Student: How does a small protein grip a site that mixes greasy side chains, charged groups and exposed backbone? The target is a probable branched-chain-amino-acid aminotransferase from Pseudomonadota, and the binder is a 94-residue minibinder.

Target sequence: MSKHAAEAKGCSDSLMLDYRGYVAEATGANIFFVKDNKVHTPKPDCFLNGITRQTVIGILEKAGVEVIERHIELSELEVFEQCWLTGTAAEVTPVGQIDRFNFEVGELAKEVADKYEKEVRS

Starting binder: SQEEQIERIVERPRTNIRSLIKKGKLTGEIYIIILSPKDMDLDLLVKRLKKMLKEVLPVTFLPDEPPKPHSRSFRAQDKNGNILIFQIFKLPHQ

The two are predicted to dock like this:
């Protein structure tokens, strides 16, 4: 989705939530959550589907990790175990907390970060 | 009051960061994301978050990024080179 299309829908690249209240992105970085060895990430219908995001999904699929692209409500963050951001500047960086919700800096986030670094170094 | 809201917002990352330190999980770069009420004075909230962080962890604050109308960001580095990245976002209108 282009920047103009997102702004027309009231989507802002500075907001964690889109106009519907679903989790979107954090300041130019896409977001991923882990629950029961499955990875959940918001559908990119209100924010940029970044190249790092696409690379990370590929890494997860190669590793046999199920990736679920879906709408995620803020209250659902209570049940997720790990969280990380992806983006050009952030690369793959774990999130320890969003608002009242805490996440472990867990093994999957570290593994994805390591694989991403190896993948982007030729 | 805004003061009471700030103290509630600041207390959550205080507790979490103490837990991360205890568990040895404060390594590398870690995001701490704060969701703020729409009418919050973000500069005051950042000041209080930085004060809280100095109370729980010896850090050096890196140069701040320019403020945005609905967000703030700051970074702090500990003695081992680990970086905490705070991002503060105002909640949208309902």
């Amino acid at each position: 989705m282009s920047k103009h299309a997102a702004e027309a829908k009231g989507c802002s690249d500075s907001l964690m939530l889109d106009y519907r209240g679903y989790v979107a992105e954090a300041t130019g970085a896409n977001i991923f959550f882990v629950k029961d060895n499955k990875v959940h990430t918001p559908k990119p219908d209100c924010f940029l589907n970044g190249i790092t995001r696409q690379t990370v999904i590929g890494i997860l699929e190669k590793a046999g990790v199920e990736v679920i692209e879906r709408h995620i409500e803020l209250s659902e963050l209570e049940v997720f175990e790990q969280c990380w951001l992806t983006g050009t500047a952030a690369e793959v960086t774990p999130v320890g907390q969003i608002d009242r919700f805490n996440f472990e800096v867990g093994e999957l986030a570290k593994e994805v970060a390591d694989k991403y670094e190896k993948e982007v170094r030729s | 009051s805004q003061e009471e809201q700030i103290e509630r917002i600041v207390e959550r990352p205080r507790t979490n960061i103490r837990s991360l330190i205890k568990k040895g999980k404060l390594t590398g770069e870690i995001y701490i994301i704060i969701l703020s009420p729409k009418d919050m004075d973000l500069d005051l909230l950042v000041k209080r978050l930085k004060k809280m962080l100095k109370e729980v962890l010896p850090v050096t604050f890196l140069p701040d990024e320019p403020p945005k109308p609905h967000s703030r960001s700051f970074r702090a580095q500990d003695k081992n080179g680990n970086i905490l990245i705070f991002q503060i976002f105002k909640l949208p209108h309902q």

Tutor: It has to bury the greasy parts while finding partners for the polar groups it takes out of water. All structures and effects here come from computation, not experiment.

Student: What do the binder mutations Arg12Val and Leu35Met do?

Tutor: The modelled interface deteriorates sharply. Arg12, in the binder's first helix, forms a salt bridge with target Asp99, which valine cannot do. Leu35, in the first strand, rests against target Met16, Leu74, Ile98 and Asp99. No reliable pose emerges, so the new contacts are unknown.

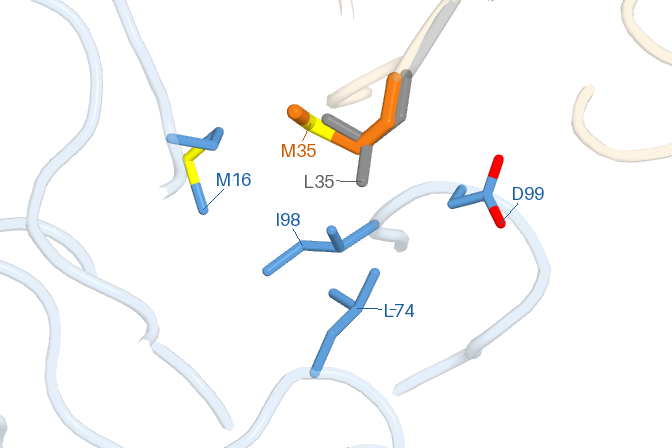
Leu35Met overlaid on the earlier pose near target Met16, Leu74, Ile98 and Asp99, with the old side chain gray, the new one orange and target residues blue. Dashes in these pictures mark polar contacts in a single prediction; the description keeps to bonds found in a majority of the models.

Student: And Glu29Gln with His70Asn?

Tutor: Predicted binding is far weaker, with no dependable pose. Binder Glu29 only grazes target Thr93 and Pro94, and the loop residue His70 grazes target Leu15. Such light contacts don't explain the loss.

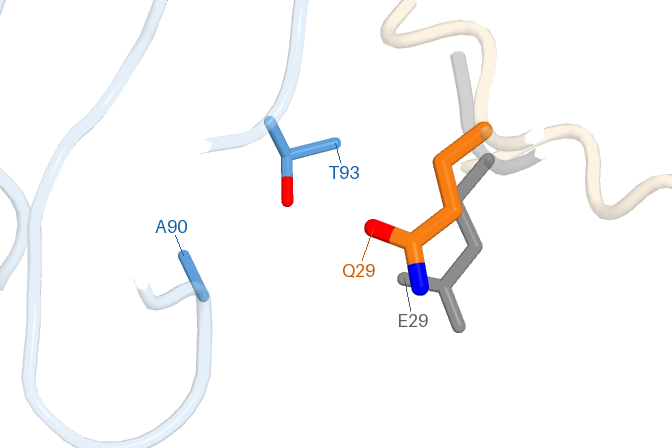
Glu29Gln overlaid on the earlier pose near target Ala90 and Thr93.

Student: What about Ile30Gln and Tyr31Glu?

Tutor: They are predicted to be very harmful, leaving placement uncertain. In the binder's first strand, Ile30 touches target Val105, while Tyr31 lies against target Leu85, Ala90, Thr93 and Val95 and pairs its backbone with Pro94 and Gly96. Polar replacements probably suit these largely nonpolar surroundings poorly.

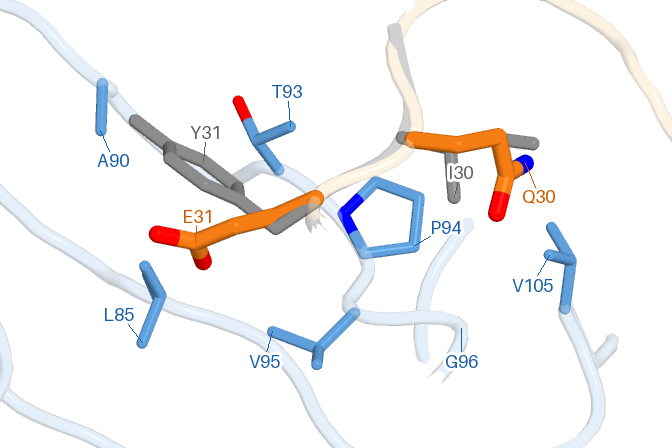
Tyr31Glu and Ile30Gln overlaid on the earlier pose near target Leu85, Thr93, Val95 and Val105.

Student: Phe89Ile with Lys90Ile?

Tutor: This design is predicted to bind much worse and has no convincing pose. Phe89, in the binder's third strand, covers target Ser14, Met16, Ala26 and Thr27, while Lys90 just brushes target Leu15. Isoleucine may be a poor substitute for the broad ring.

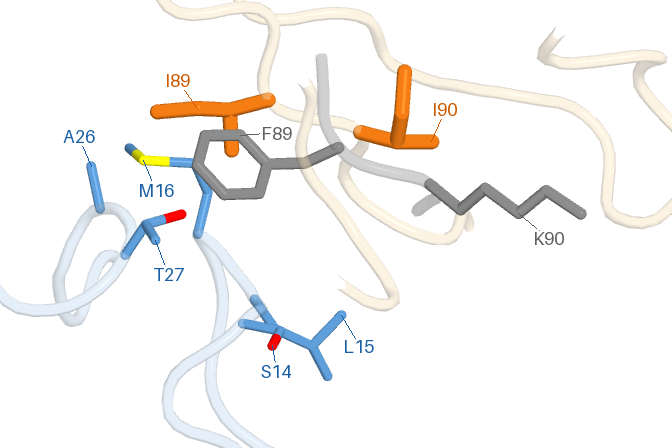
Phe89Ile and Lys90Ile overlaid on the earlier pose near target Ser14, Leu15, Met16, Ala26 and Thr27.

Student: How do Ile33Trp and Leu35Ile fare?

Tutor: Predicted binding is much weaker, again without a trustworthy pose. Binder Ile33 nestles against target Met16, Val95 and Ile98, its backbone bonded to Gln97 and Asp99. Tryptophan could crowd that spot, or isoleucine's earlier branching could spoil the fit at position 35.

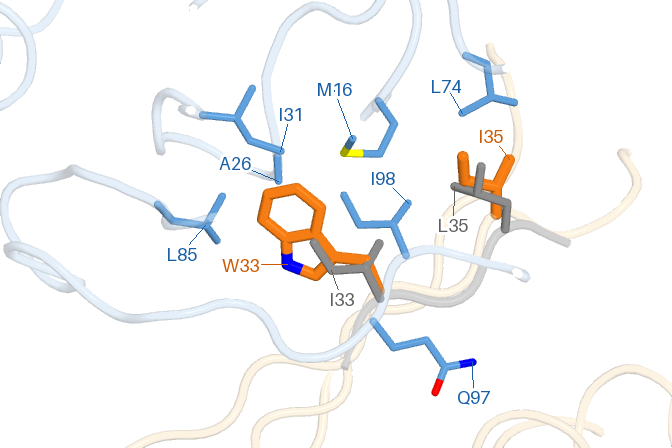
Ile33Trp and Leu35Ile overlaid on the earlier pose near target Met16, Leu74, Leu85 and Ile98.

Student: Arg12Trp and Ser71Tyr?

Tutor: The modelled interface deteriorates severely, and the binder cannot be placed with confidence. Tryptophan lacks the charge to pair with target Asp99. Ser71, in the binder's second strand, hardly reaches target Ser14, but added bulk there could also matter.

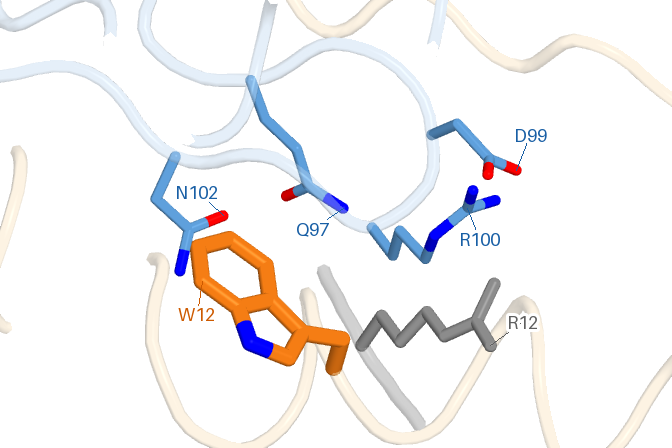
Arg12Trp overlaid on the earlier pose near target Gln97, Asp99, Arg100 and Asn102.

Student: What happens with Ile34Val and Gln87Leu?

Tutor: The modelled interface improves, and this becomes the current lead. Neither residue at binder position 34 touches the target steadily. Gln87, in the third strand, skims target Ala26, Thr27 and Leu85; leucine skims just Ala26 and Leu85, and binder Phe89 gains target Leu15. Leucine plausibly suits those nonpolar neighbours, though the two mutations share the credit.

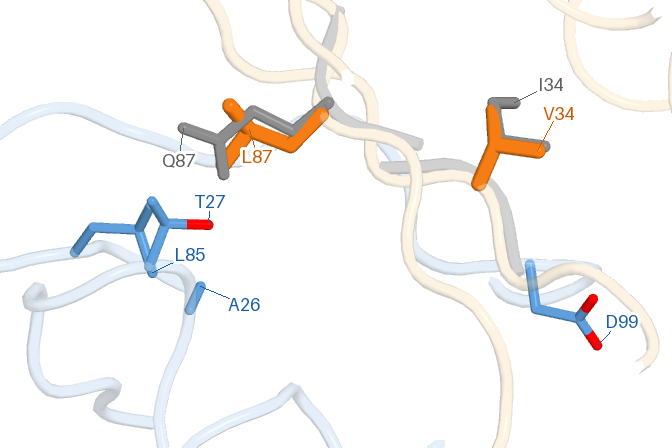
Gln87Leu and Ile34Val with target Ala26, Thr27, Leu85 and Asp99.

Student: From that lead, Phe89Ser and Leu91Trp?

Tutor: Predicted binding is weaker. Serine hydrogen-bonds to target Ser14 but gives up the ring's packing on Leu15, Met16, Ala26 and Thr27. In the following loop, Trp91 keeps leucine's contact with target Leu17 and adds Leu74, while binder Leu35 loses Leu74 and Met16. The gains apparently don't repay the lost packing.

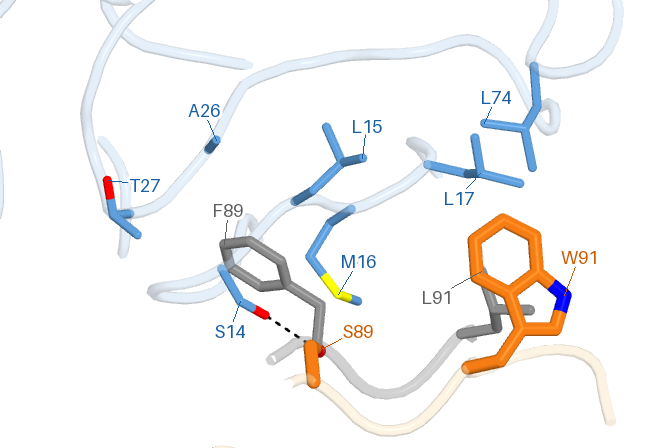
Phe89Ser and Leu91Trp with target Ser14, Met16, Leu17, Ala26 and Leu74.

Student: Ile30Phe with Tyr31Lys?

Tutor: The pair is predicted to be very harmful. Binder Phe30 moves from target Gly96 and Val105 to Pro94. Lys31 keeps the backbone bonds and most of tyrosine's neighbours, losing target Ala90, but putting a charge beside Leu85 and Val95 is probably costly. Binder Asn16 also loses its hydrogen bond to target Gly96.

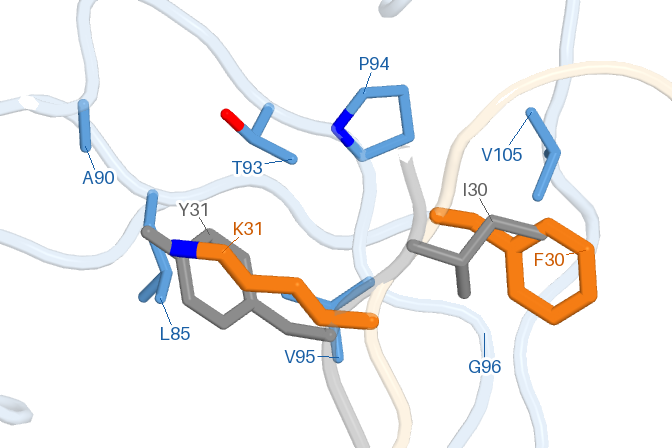
Tyr31Lys and Ile30Phe with target Leu85, Ala90, Pro94, Val95 and Val105.

Student: And Arg12Tyr with Leu35Lys?

Tutor: That design is predicted to bind far worse. Binder Tyr12 still leans on target Arg100, but the Asp99 salt bridge is gone. Lys35 leaves target Met16 and Leu74 and sits close to the like charge of Arg100, which likely adds repulsion.

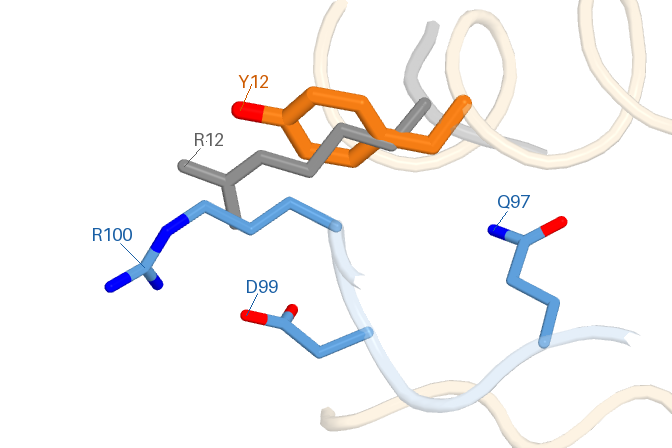
Arg12Tyr with target Gln97, Asp99 and Arg100.

Student: What about Ile32Phe and Lys68Arg?

Tutor: Predicted binding is stronger, so both are carried into the current lead. The contacts don't show why. Phe32, in the binder's first strand, touches target Gln97 more lightly than isoleucine does, and the loop residue Arg68 loses lysine's faint contact with target Thr27.

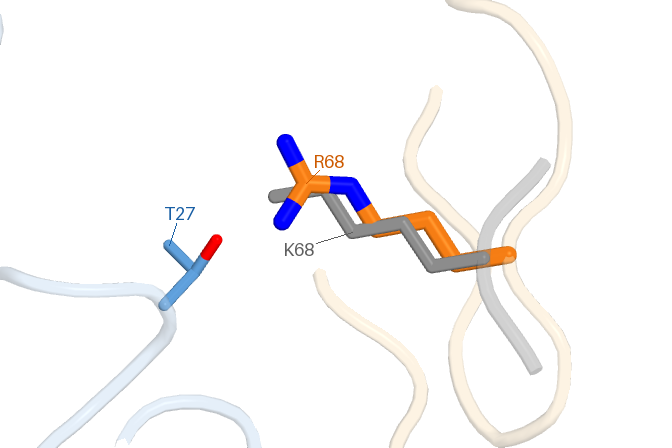
Lys68Arg with target Thr27.

Student: On that background, Glu29Lys and Phe89Gly?

Tutor: The modelled interface deteriorates. Binder Lys29 stays peripheral, brushing target Ala89, Thr93 and Pro94. Gly89 only grazes target Ser14, with no side chain to cover Met16, Ala26 and Thr27, which seems the likelier cause.

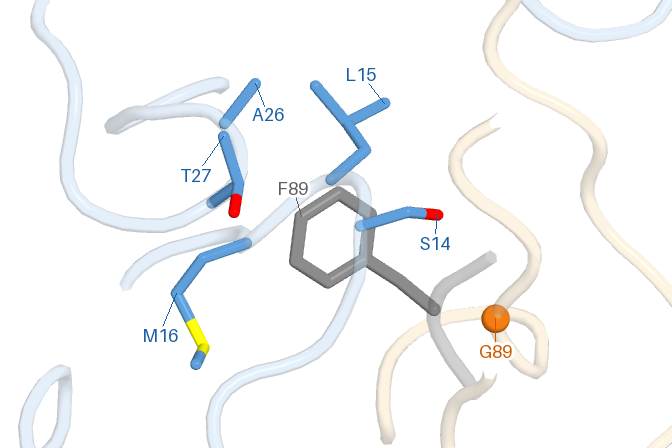
Phe89Gly with target Ser14, Leu15, Met16, Ala26 and Thr27.

Student: And Phe89Gly with Ile30Thr?

Tutor: This too is predicted to bind worse. Binder Thr30 keeps isoleucine's light contacts with target Thr93 through Gly96 and Val105, while binder Ile33 loses Val95. Gly89 makes a backbone hydrogen bond to target Ser14, apparently too little to replace the ring.

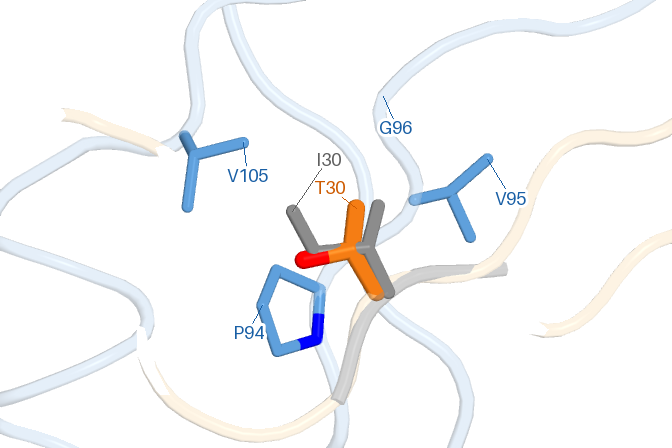
Ile30Thr with target Pro94, Val95, Gly96 and Val105.

Student: Lys25Gln and Ile30Val?

Tutor: They are predicted to be harmless, with no real gain, so the current lead stays. Where Lys25 scarcely meets target Val105, glutamine reaches from its loop to hydrogen-bond with that residue's backbone and with Glu104. Binder Val30 also settles against Val105. Extra contacts need not mean stronger predicted binding.

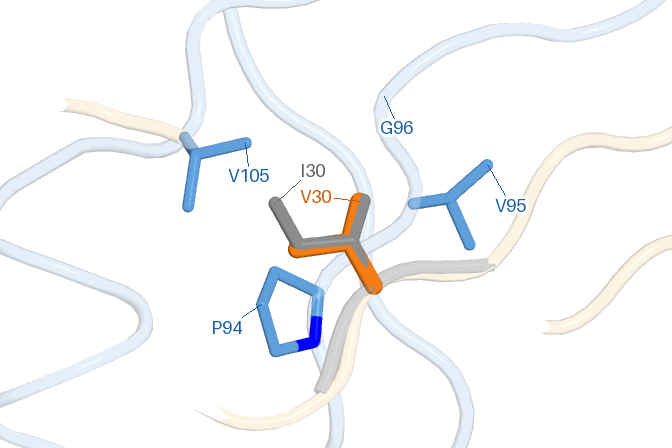
Ile30Val with target Pro94, Val95, Gly96 and Val105.

Student: Arg12His with Leu91Tyr?

Tutor: Predicted binding is weaker. Binder Tyr91 meets target Leu17 more fully than leucine does, and His12 keeps contact with target Arg100. But histidine is shorter than arginine and mostly neutral, and losing the Asp99 salt bridge may outweigh the added packing.

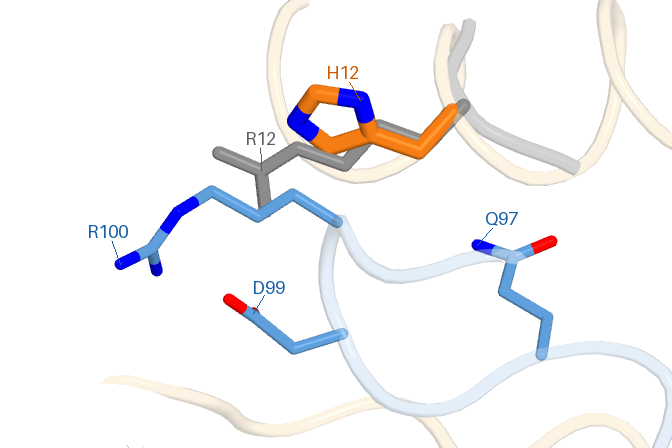
Arg12His with target Gln97, Asp99 and Arg100.

Student: What do Pro13Val and Leu87Gln do?

Tutor: They are predicted to be harmful. In the binder's first helix, valine loosens proline's contact with target Gln97. Gln87 trades light contact with target Ala26 and Leu85 for a hydrogen bond to the Thr27 backbone. This fits a preference for leucine at 87, though neither mutation is isolated.

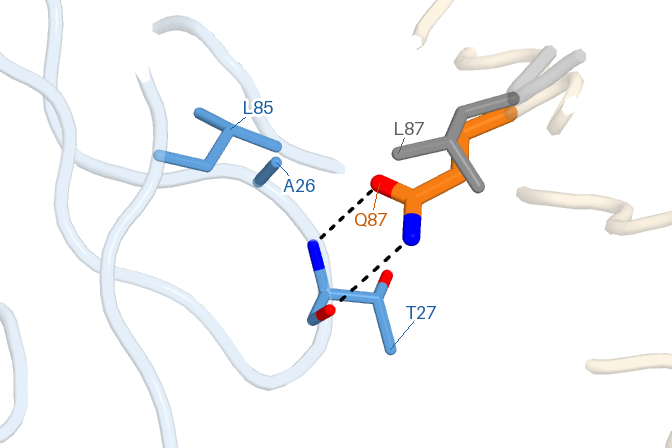
Leu87Gln with target Ala26, Thr27 and Leu85.

Student: And Arg12Tyr with Asn16Leu?

Tutor: The modelled interface deteriorates. Binder Tyr12 makes a backbone hydrogen bond to target Gln97 and lies against Asp99 and Arg100, but without the salt bridge. Leu16, in the same helix, contacts target Gly96, Gln97 and Asn102 but cannot make asparagine's hydrogen bonds to Gly96 and Gln97. Packing seems a poor exchange at this polar patch.

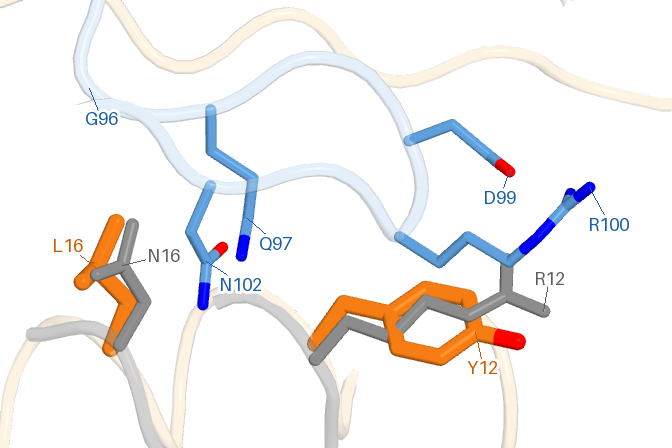
Asn16Leu and Arg12Tyr with target Gly96, Gln97, Asp99, Arg100 and Asn102.

Student: Which design is best overall?

Tutor: The one carrying Ile32Phe, Ile34Val, Lys68Arg and Gln87Leu. It is predicted to bind far better than the start, with a confidently modelled interface.

Final binder: SQEEQIERIVERPRTNIRSLIKKGKLTGEIYFIVLSPKDMDLDLLVKRLKKMLKEVLPVTFLPDEPPRPHSRSFRAQDKNGNILIFLIFKLPHQ

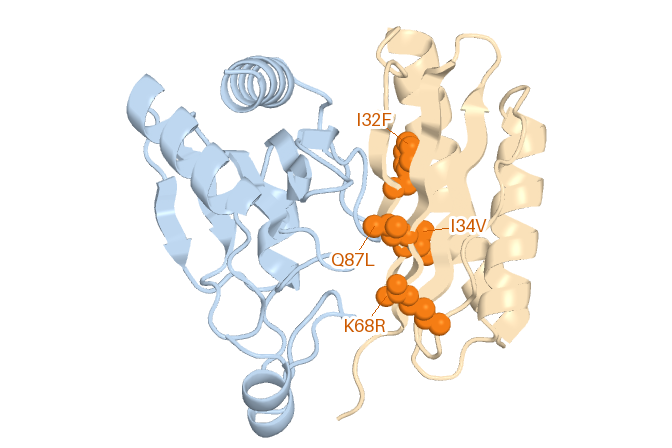
The final complex, with the target pale blue, the binder pale orange and the side chains that differ from the start as orange spheres.

Student: So what does this target want from a binder?

Tutor: Mutations come in pairs here, so single-position preferences are inferences. The predictions favor a binder strand that pairs with the target backbone at Pro94, Gly96, Gln97 and Asp99. It carries Tyr31 against target Leu85 and Val95, and medium-sized nonpolar side chains, Ile33 and Leu35, against target Met16 and its neighbours. Beside it, aromatic Phe89 covers target Met16, Ala26 and Thr27, with leucine favored at 87.

On the polar side, they favor the binder's Arg12 for target Asp99, Pro13 against Gln97, and Asn16 for hydrogen bonds to Gly96 and Gln97. They disfavor charges at binder positions 31 and 35, much greater bulk at 33, removing the ring at 89, and trading the salt bridge or Asn16's hydrogen bonds for packing alone.